# Mutating an antibody Fv against a Rhodococcus DUF3263 protein

The target was a DUF3263 domain-containing protein from an unclassified Rhodococcus. Its site was mostly helical, mixing acidic and aromatic side chains.

Target sequence: MRNSTEDAMLLDFAAQWEPYGGPEASEIFLRFGIGRGEFRARVHRALIRTGAVDMDINVYRSLLRYATG

Starting Fv: VH: EVQLVESGGGLVQPDGSLRLSCAVSGYSVSDIPLLNWIRQTPGKGLEWVASVYGGSTTYYNPSVKGRITISRDGSKNTFYLQMNSLRAEDTAVYYCAKPSPTSSGMALDVWGQGTLVTVSS VL: DIQLTQSPSSLSASVGDRVTITCRASKSLKLVSMSYLNWYQQKPGRAPKLLIYAASSLQSGVPSRFSGSGSGTDFTLTISSLQPEDFATYYCQQSVNPHWTFGQGTKVEIK

This is the structural model for those sequences.
Amino acid sequence: MRNSTEDAMLLDFAAQWEPYGGPEASEIFLRFGIGRGEFRARVHRALIRTGAVDMDINVYRSLLRYATG
Amino acid sequence: EVQLVESGGGLVQPDGSLRLSCAVSGYSVSDIPLLNWIRQTPGKGLEWVASVYGGSTTYYNPSVKGRITISRDGSKNTFYLQMNSLRAEDTAVYYCAKPSPTSSGMALDVWGQGTLVTVSS
Amino acid sequence: DIQLTQSPSSLSASVGDRVTITCRASKSLKLVSMSYLNWYQQKPGRAPKLLIYAASSLQSGVPSRFSGSGSGTDFTLTISSLQPEDFATYYCQQSVNPHWTFGQGTKVEIK
């Protein structure tokens, strides 16, 4: 698994908004050009590719909760 | 361009109440996902007070929880800070502020001019 | 709560000097790859003005003499050549979680 720049940007964006219930659909579209469902799916795939090796476990859990909830 | 203008500050007695307003222009208050109140004193500096996210999700600094309510009113393009049971330590300049949707990190890129609240000793 | 400590609390400098202000966080401000530390300038009687976001990103309209660096817990704001209009107080702020906190400020005075 490799951690790409795109994965890191996507995960950082998701992590920053997760405490507020996740980013709003308009913010997702402005930043990434996709819908909320596709964004959540991409977050999930990015977590699988990167794992928790260099990520704080609480951040990882928050992102997994967002991606699967 | 978005502008924020605070009003409603003034002198109030301890245990009194005051409502601050933040008038929004150049944008609909309903389309701003995160609206915030920050206060400043010479002794304590800048302190986050409250936020409202989306339609109605609210967050409060523990130092003011139970005494302060943040809300928005789309019909007046305004959001509010209702302050009750005021104490001397609530004396501050109160700013409303918002982050940019395109800035990473929730950085506050638009601020109002501030309104002074003085709680008499 | 995440505490932010700025150094120095105040400084005096001449026009043209390089000025460096540090901010230290009690916990890491890194989420995945970016650190959520912002810098503001405030002049007397005015609201704070955003200078730097996400540790090192320059806000639109801010002169290039301002730069931010650092990651995790240790951050620096640098003014490469101090100008008369840079007389102000500078604050760091973390936005890594909803309970935002600010540094105590650094007052920059012109000699």

All structures and binding outcomes here were computed predictions, not measurements. Numbering is sequential along each chain. Antibody residues are marked heavy or light, and unmarked residues are the target's. Each round began from the best design so far, called the reference.

## Round 1

The first mutations were heavy p.Leu34Asn/p.Gly54Thr and light p.Leu31Val. Heavy Leu34 (CDR-H1) had rested on Tyr20, heavy Gly54 (CDR-H2) had grazed Glu24, and light Leu31 (CDR-L1) had met Ala15 and Gln16.

Predicted binding was far weaker. The complex could not be modelled reliably, so contacts offered no explanation.

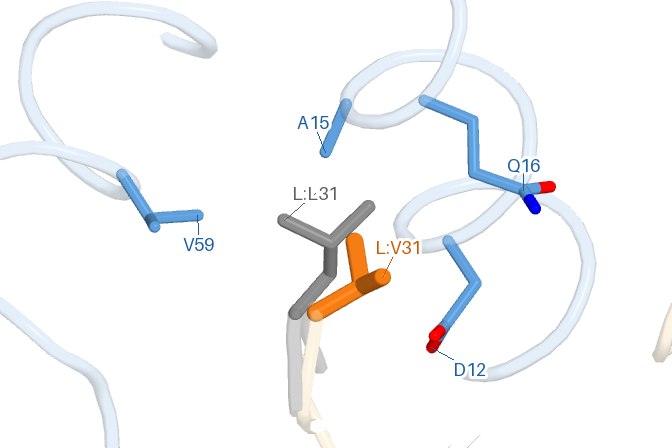
Light p.Leu31Val near Ala15 and Gln16, with the old side chain gray, the new one orange and target residues blue. Each close-up shows one of several predicted models, with close polar atoms joined by dashes; the text follows the consensus of the predictions, so the two can differ.

## Round 2

Heavy p.Tyr53His and light p.Tyr36Lys replaced two tyrosines. The first had touched Trp17, Tyr20 and Glu24 and hydrogen-bonded to the Gly22 backbone; the second had bonded to Asp12 and leaned on Gln16.

The variant scored about level with the reference, which was retained. Histidine kept the packing, lysine bonded to Gln16, and both old bonds disappeared. New contacts elsewhere may have compensated.

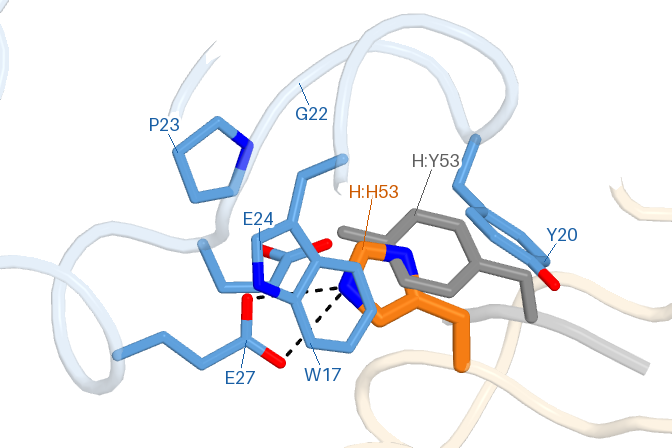
Heavy p.Tyr53His beside Trp17, Tyr20, Gly22 and Glu24.

## Round 3

Heavy p.Thr102Gly removed a CDR-H3 side chain that had lain against Leu30.

Predicted binding was stronger, and this became the reference. The glycine backbone hydrogen-bonded to Glu27, while heavy Tyr53 gained a bond to the Glu24 backbone. Glycine's flexibility probably let the loop settle more favorably.

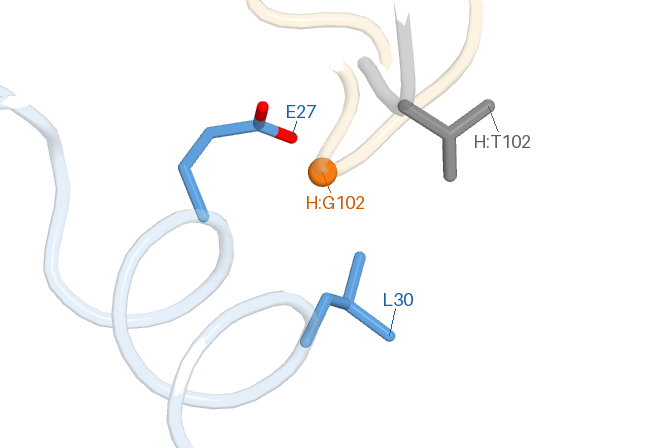
Heavy p.Thr102Gly with Glu27 and Leu30.

## Round 4

Heavy p.Gly54Pro/p.Ser103Glu changed the glycine bordering Glu24 and a serine whose backbone bonded to Gln16.

The pair scored far below the reference. Proline contacted Glu24, but glutamate only brushed Arg31, and bonds to Gln16 and the Glu24 and Asp12 backbones were lost. Proline's rigidity or extra negative charge near an acidic surface could have been responsible.

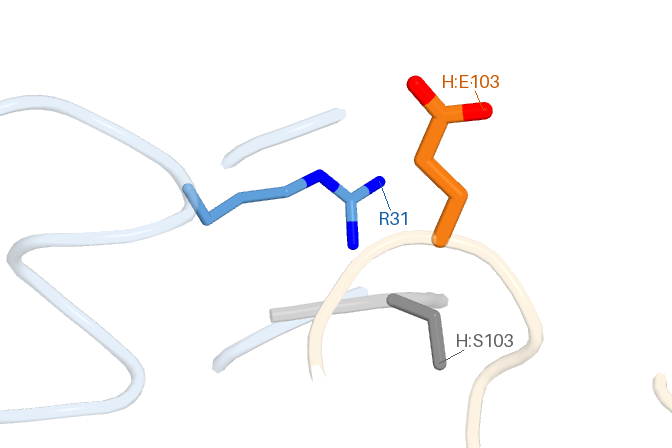
Heavy p.Ser103Glu near Arg31.

## Round 5

Heavy p.Gly55Tyr came with light p.Pro98Met. The glycine had lacked any lasting contact, whereas the CDR-L3 proline had sat against Pro19 and Tyr20.

Predicted binding weakened. Tyrosine found no partner; methionine reached Trp17 and Tyr20, bonding to the latter through its backbone. Heavy Leu34 lost Tyr20 and heavy Tyr59 lost its Pro19 bond, suggesting that added bulk displaced neighbors.

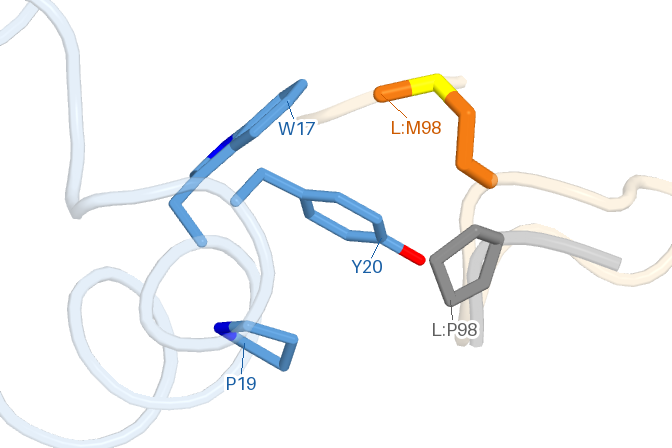
Light p.Pro98Met among Trp17, Pro19 and Tyr20.

## Round 6

Next came heavy p.Tyr59His/p.Met106Pro and light p.Pro98Thr. Heavy Tyr59 and light Pro98 had engaged Pro19 and Tyr20, while heavy Met106 had spanned Gln16, Trp17 and Tyr20.

This design scored below the reference. Threonine preserved the packing, but histidine lacked the Pro19 backbone bond, and the new proline only skimmed Gln16 and Trp17. Thinner coverage of this patch was a plausible cause.

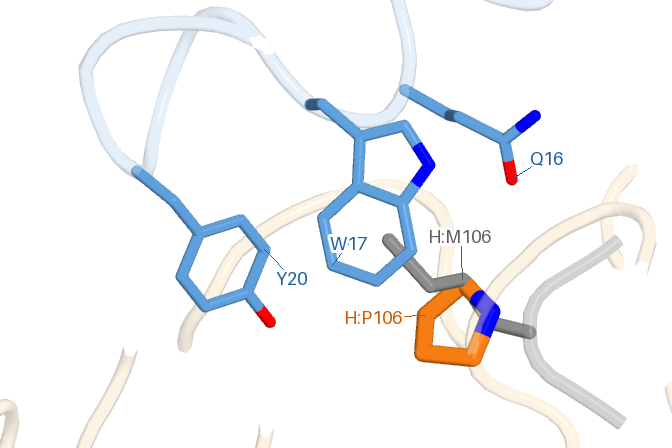
Heavy p.Met106Pro facing Gln16, Trp17 and Tyr20.

## Round 7

Heavy p.Pro101Ala/p.Gly102Met accompanied light p.Tyr36His. The proline had grazed Glu27 and Leu30, the glycine had bonded to Glu27, and the tyrosine had held Asp12 by side chain and backbone.

Predicted binding was much weaker. Alanine made no stable contact, methionine lay against Phe13, Leu30 and Arg31, and histidine bonded to Asp12 and Gln16. These gains apparently could not replace the bonds to Glu27 and the Asp12 backbone.

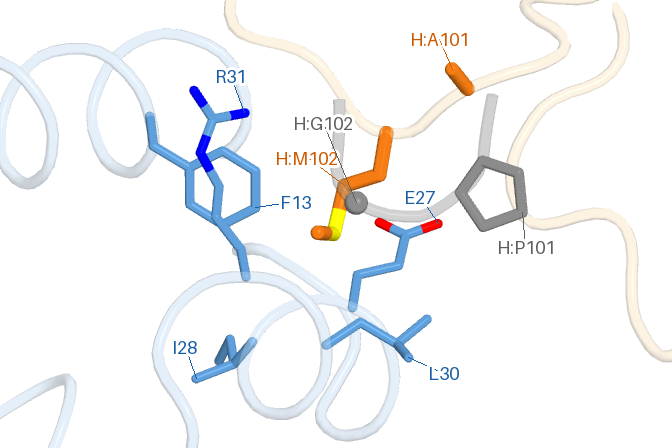
Heavy p.Pro101Ala/p.Gly102Met with Phe13, Glu27, Leu30 and Arg31.

## Round 8

Heavy p.Gly102Met/p.Ser103Ile altered neighbors whose backbones had bonded to Glu27 and Gln16, respectively.

The result fell below the reference. Neither new residue held on to the target, perhaps because larger side chains disfavored the loop shape that presented those bonds.

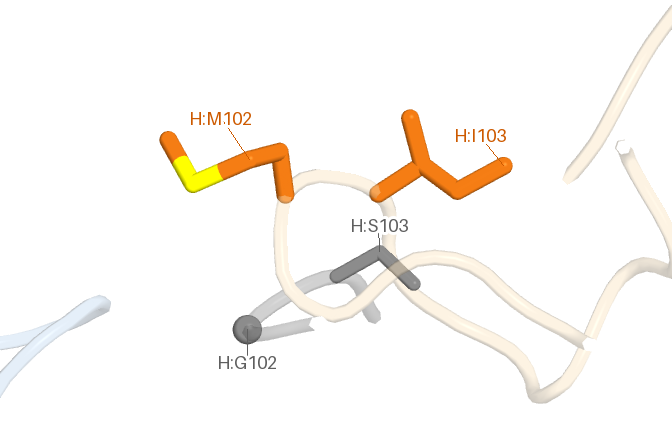
Heavy p.Gly102Met/p.Ser103Ile, with the old binder superimposed on the new pose.

## Round 9

Heavy p.Pro33Ile and light p.Tyr36Asp replaced a proline touching Trp17 and Glu27 and the tyrosine holding Asp12.

Far weaker predicted binding followed. Isoleucine added contact with Glu24, but aspartate lost the Asp12 bonds and scarcely reached Gln16. Repulsion between the two aspartates may have contributed, along with heavy-chain contacts lost at Pro19 and Tyr20.

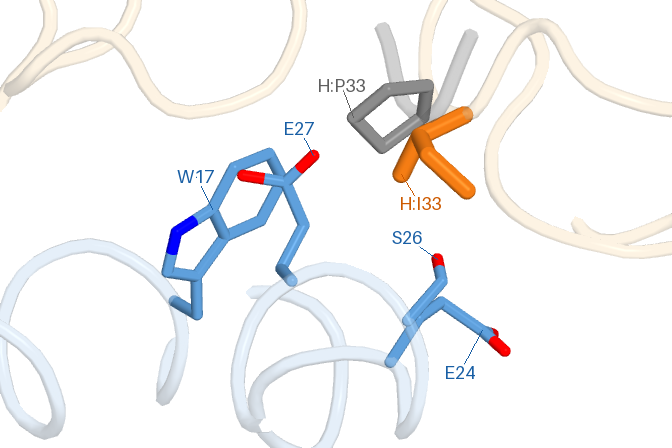
Heavy p.Pro33Ile beside Trp17, Glu24 and Glu27.

## Round 10

Heavy p.Tyr53Lys/p.Pro101Lys and light p.Val32Arg introduced positive charges. The tyrosine had engaged Trp17, Tyr20, Gly22 and Glu24, the proline had skirted Glu27 and Leu30, and the valine had contacted Leu11, Asp12 and Met55.

The combination scored below the reference, although heavy Lys53 formed a salt bridge with Glu24, light Arg32 formed one with Asp12, and heavy Lys101 met Leu30. Burying charges carries a cost that these pairings may not have repaid, and the valine's backbone bond to Asp12 was gone.

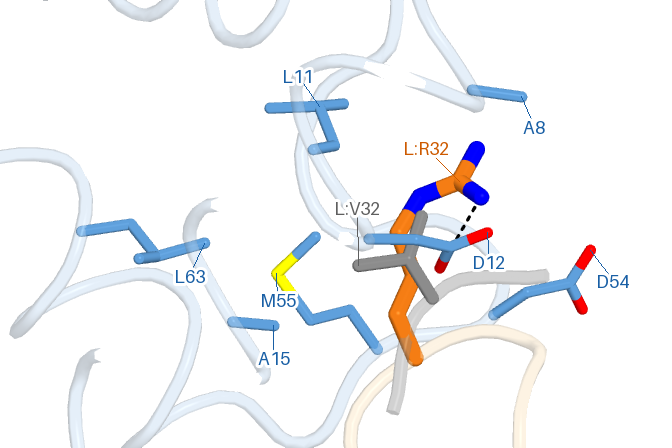
Light p.Val32Arg near Ala8, Leu11, Asp12 and Met55.

## Round 11

Heavy p.Gly54Lys and light p.Val32His/p.Tyr36Thr changed the glycine beside Glu24 and two residues bonded to Asp12.

Predicted binding was far weaker. Lysine paired with Glu24 and histidine kept the backbone bond to Asp12, but threonine lost touch with the target. Heavy Tyr53 also lost its Glu24 backbone bond. Removing either the glycine or the light-chain tyrosine could explain the drop.

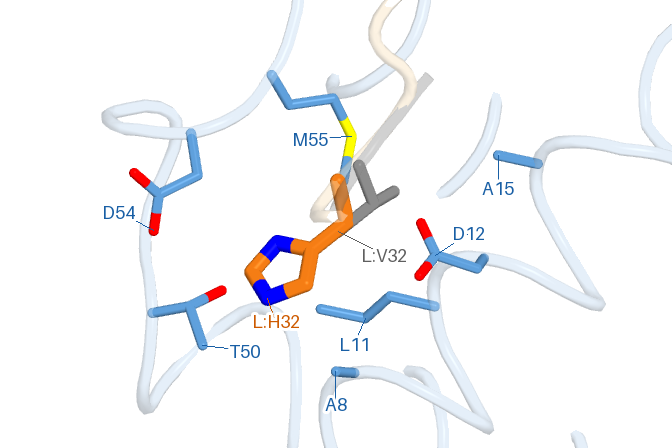
Light p.Val32His with Ala8, Leu11, Asp12 and Thr50.

## Round 12

Heavy p.Pro33Ser placed a hydroxyl where proline had touched Trp17 and Glu27.

Predicted binding was essentially unchanged, and the reference stayed. Serine hydrogen-bonded to Glu24 and Glu27, but the Trp17 contact and heavy Tyr59's bond to Pro19 vanished, seemingly an even trade.

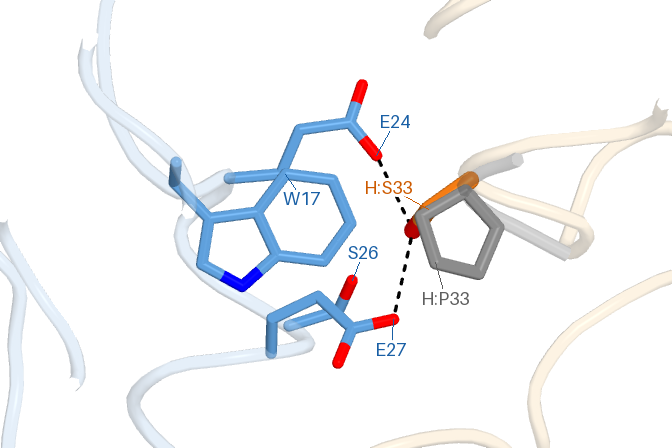
Heavy p.Pro33Ser near Trp17, Glu24 and Glu27.

## Round 13

Heavy p.Ser104Ile and light p.Ser33Thr enlarged serines that had hydrogen-bonded to Arg31 and Asp12, respectively.

The variant scored above the reference and replaced it. Isoleucine nestled against Phe13 and Arg31, while threonine kept the Asp12 bonds and reached Ala8. Added nonpolar contact probably helped, though neither mutation was tested alone.

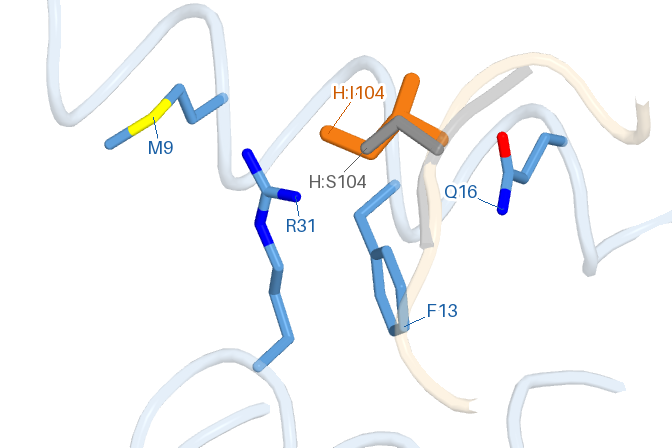
Heavy p.Ser104Ile among Met9, Phe13, Gln16 and Arg31.

## Round 14

Heavy p.Pro33Leu/p.Leu34Ile/p.Ile104Val reshaped three nonpolar residues. The proline had met Trp17 and Glu27, the leucine Trp17 and Tyr20, and the isoleucine Phe13 and Arg31.

Binding was predicted to be weaker. Heavy Leu33 added Glu24, but heavy Ile34 missed Trp17, and heavy Val104 only brushed Gln16 and Arg31. A looser fit against the aromatic rings was a likely reason.

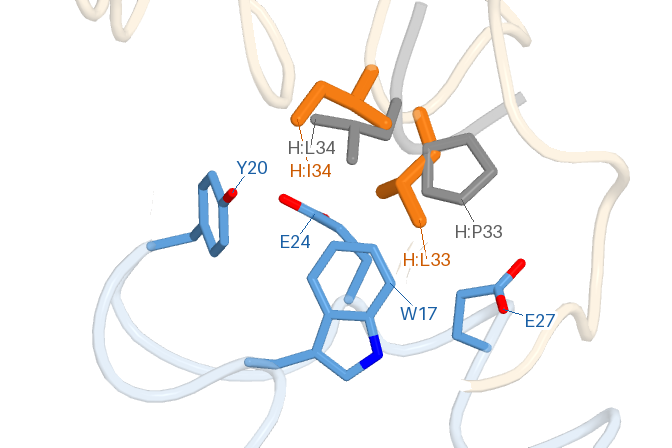
Heavy p.Pro33Leu/p.Leu34Ile with Trp17, Tyr20, Glu24 and Glu27.

## Round 15

Heavy p.Tyr53Gln/p.Gly102Arg replaced the tyrosine lying across Trp17, Tyr20 and Glu24 and the glycine bonded to Glu27.

This design landed far below the reference. Glutamine engaged only Tyr20, and arginine made glancing contact with Glu27, Leu30 and Arg31. Heavy Ser103 lost its Gln16 bond and heavy Ile104 left Phe13, suggesting a disturbance along CDR-H3.

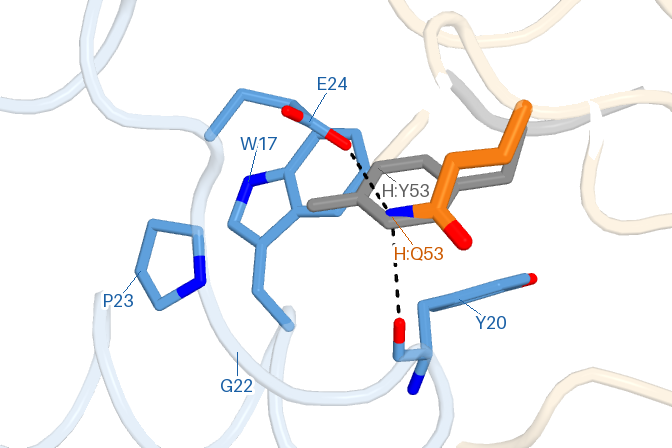
Heavy p.Tyr53Gln beside Trp17, Tyr20, Gly22 and Glu24.

## Round 16

Heavy p.Ser100Leu/p.Met106Ile came with light p.Met34Phe. The serine had no regular partner, heavy Met106 had covered Gln16, Trp17 and Tyr20, and light Met34 had touched Asp12 and bonded to it through its backbone.

Predicted binding was stronger, and all three mutations were kept. Leucine grazed Glu27, isoleucine retained Gln16 and Trp17, and phenylalanine added Ala8 while holding Asp12. Heavy Ile104 also reached Met9, and light Tyr36 bonded to Gln16. Together the changes may have seated the Fv more snugly.

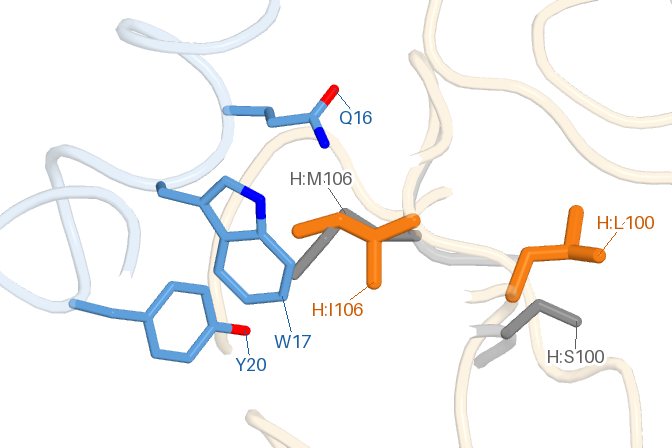
Heavy p.Ser100Leu/p.Met106Ile with Gln16, Trp17 and Tyr20.

## The resulting design

The best design carried heavy p.Ser100Leu/p.Thr102Gly/p.Ser104Ile/p.Met106Ile and light p.Ser33Thr/p.Met34Phe. Its predicted binding was far stronger than the starting Fv's, and its interface was modelled with confidence.

Final Fv: VH: EVQLVESGGGLVQPDGSLRLSCAVSGYSVSDIPLLNWIRQTPGKGLEWVASVYGGSTTYYNPSVKGRITISRDGSKNTFYLQMNSLRAEDTAVYYCAKPLPGSIGIALDVWGQGTLVTVSS VL: DIQLTQSPSSLSASVGDRVTITCRASKSLKLVTFSYLNWYQQKPGRAPKLLIYAASSLQSGVPSRFSGSGSGTDFTLTISSLQPEDFATYYCQQSVNPHWTFGQGTKVEIK

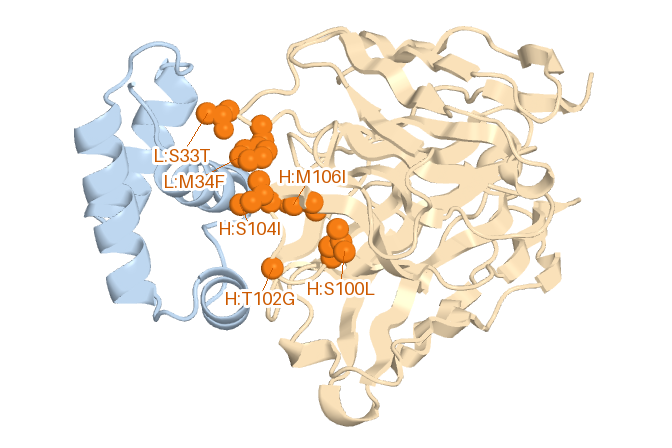
The final complex, with the target pale blue, the Fv pale orange and mutated side chains as orange spheres.

## What the predictions favored

In CDR-H3, the predictions favored glycine at heavy 102, the only improvement isolated by a single mutation. Its backbone bonded to Glu27, while those of heavy Ser103 and heavy Gly105 bonded to Gln16. Nonpolar side chains suited the neighboring positions, with heavy Ile104 on Met9, Phe13 and Arg31, and heavy Ile106 on Gln16 and Trp17.

Around Asp12, they favored neutral hydrogen bonding from the backbone of light 32 to 34 and the hydroxyls of light Thr33 and light Tyr36, plus packing against Ala8. The Trp17 and Tyr20 patch suited ring-shaped or nonpolar side chains at heavy 33, 34, 53 and 59 and at light 98.

Changes to avoid, judged mostly from combinations, were replacing glycine at heavy 54 or heavy 102, putting a short or acidic residue at light 36, and trading existing hydrogen bonds for salt bridges. Although the site was acidic, no design with an added lysine or arginine scored above its reference.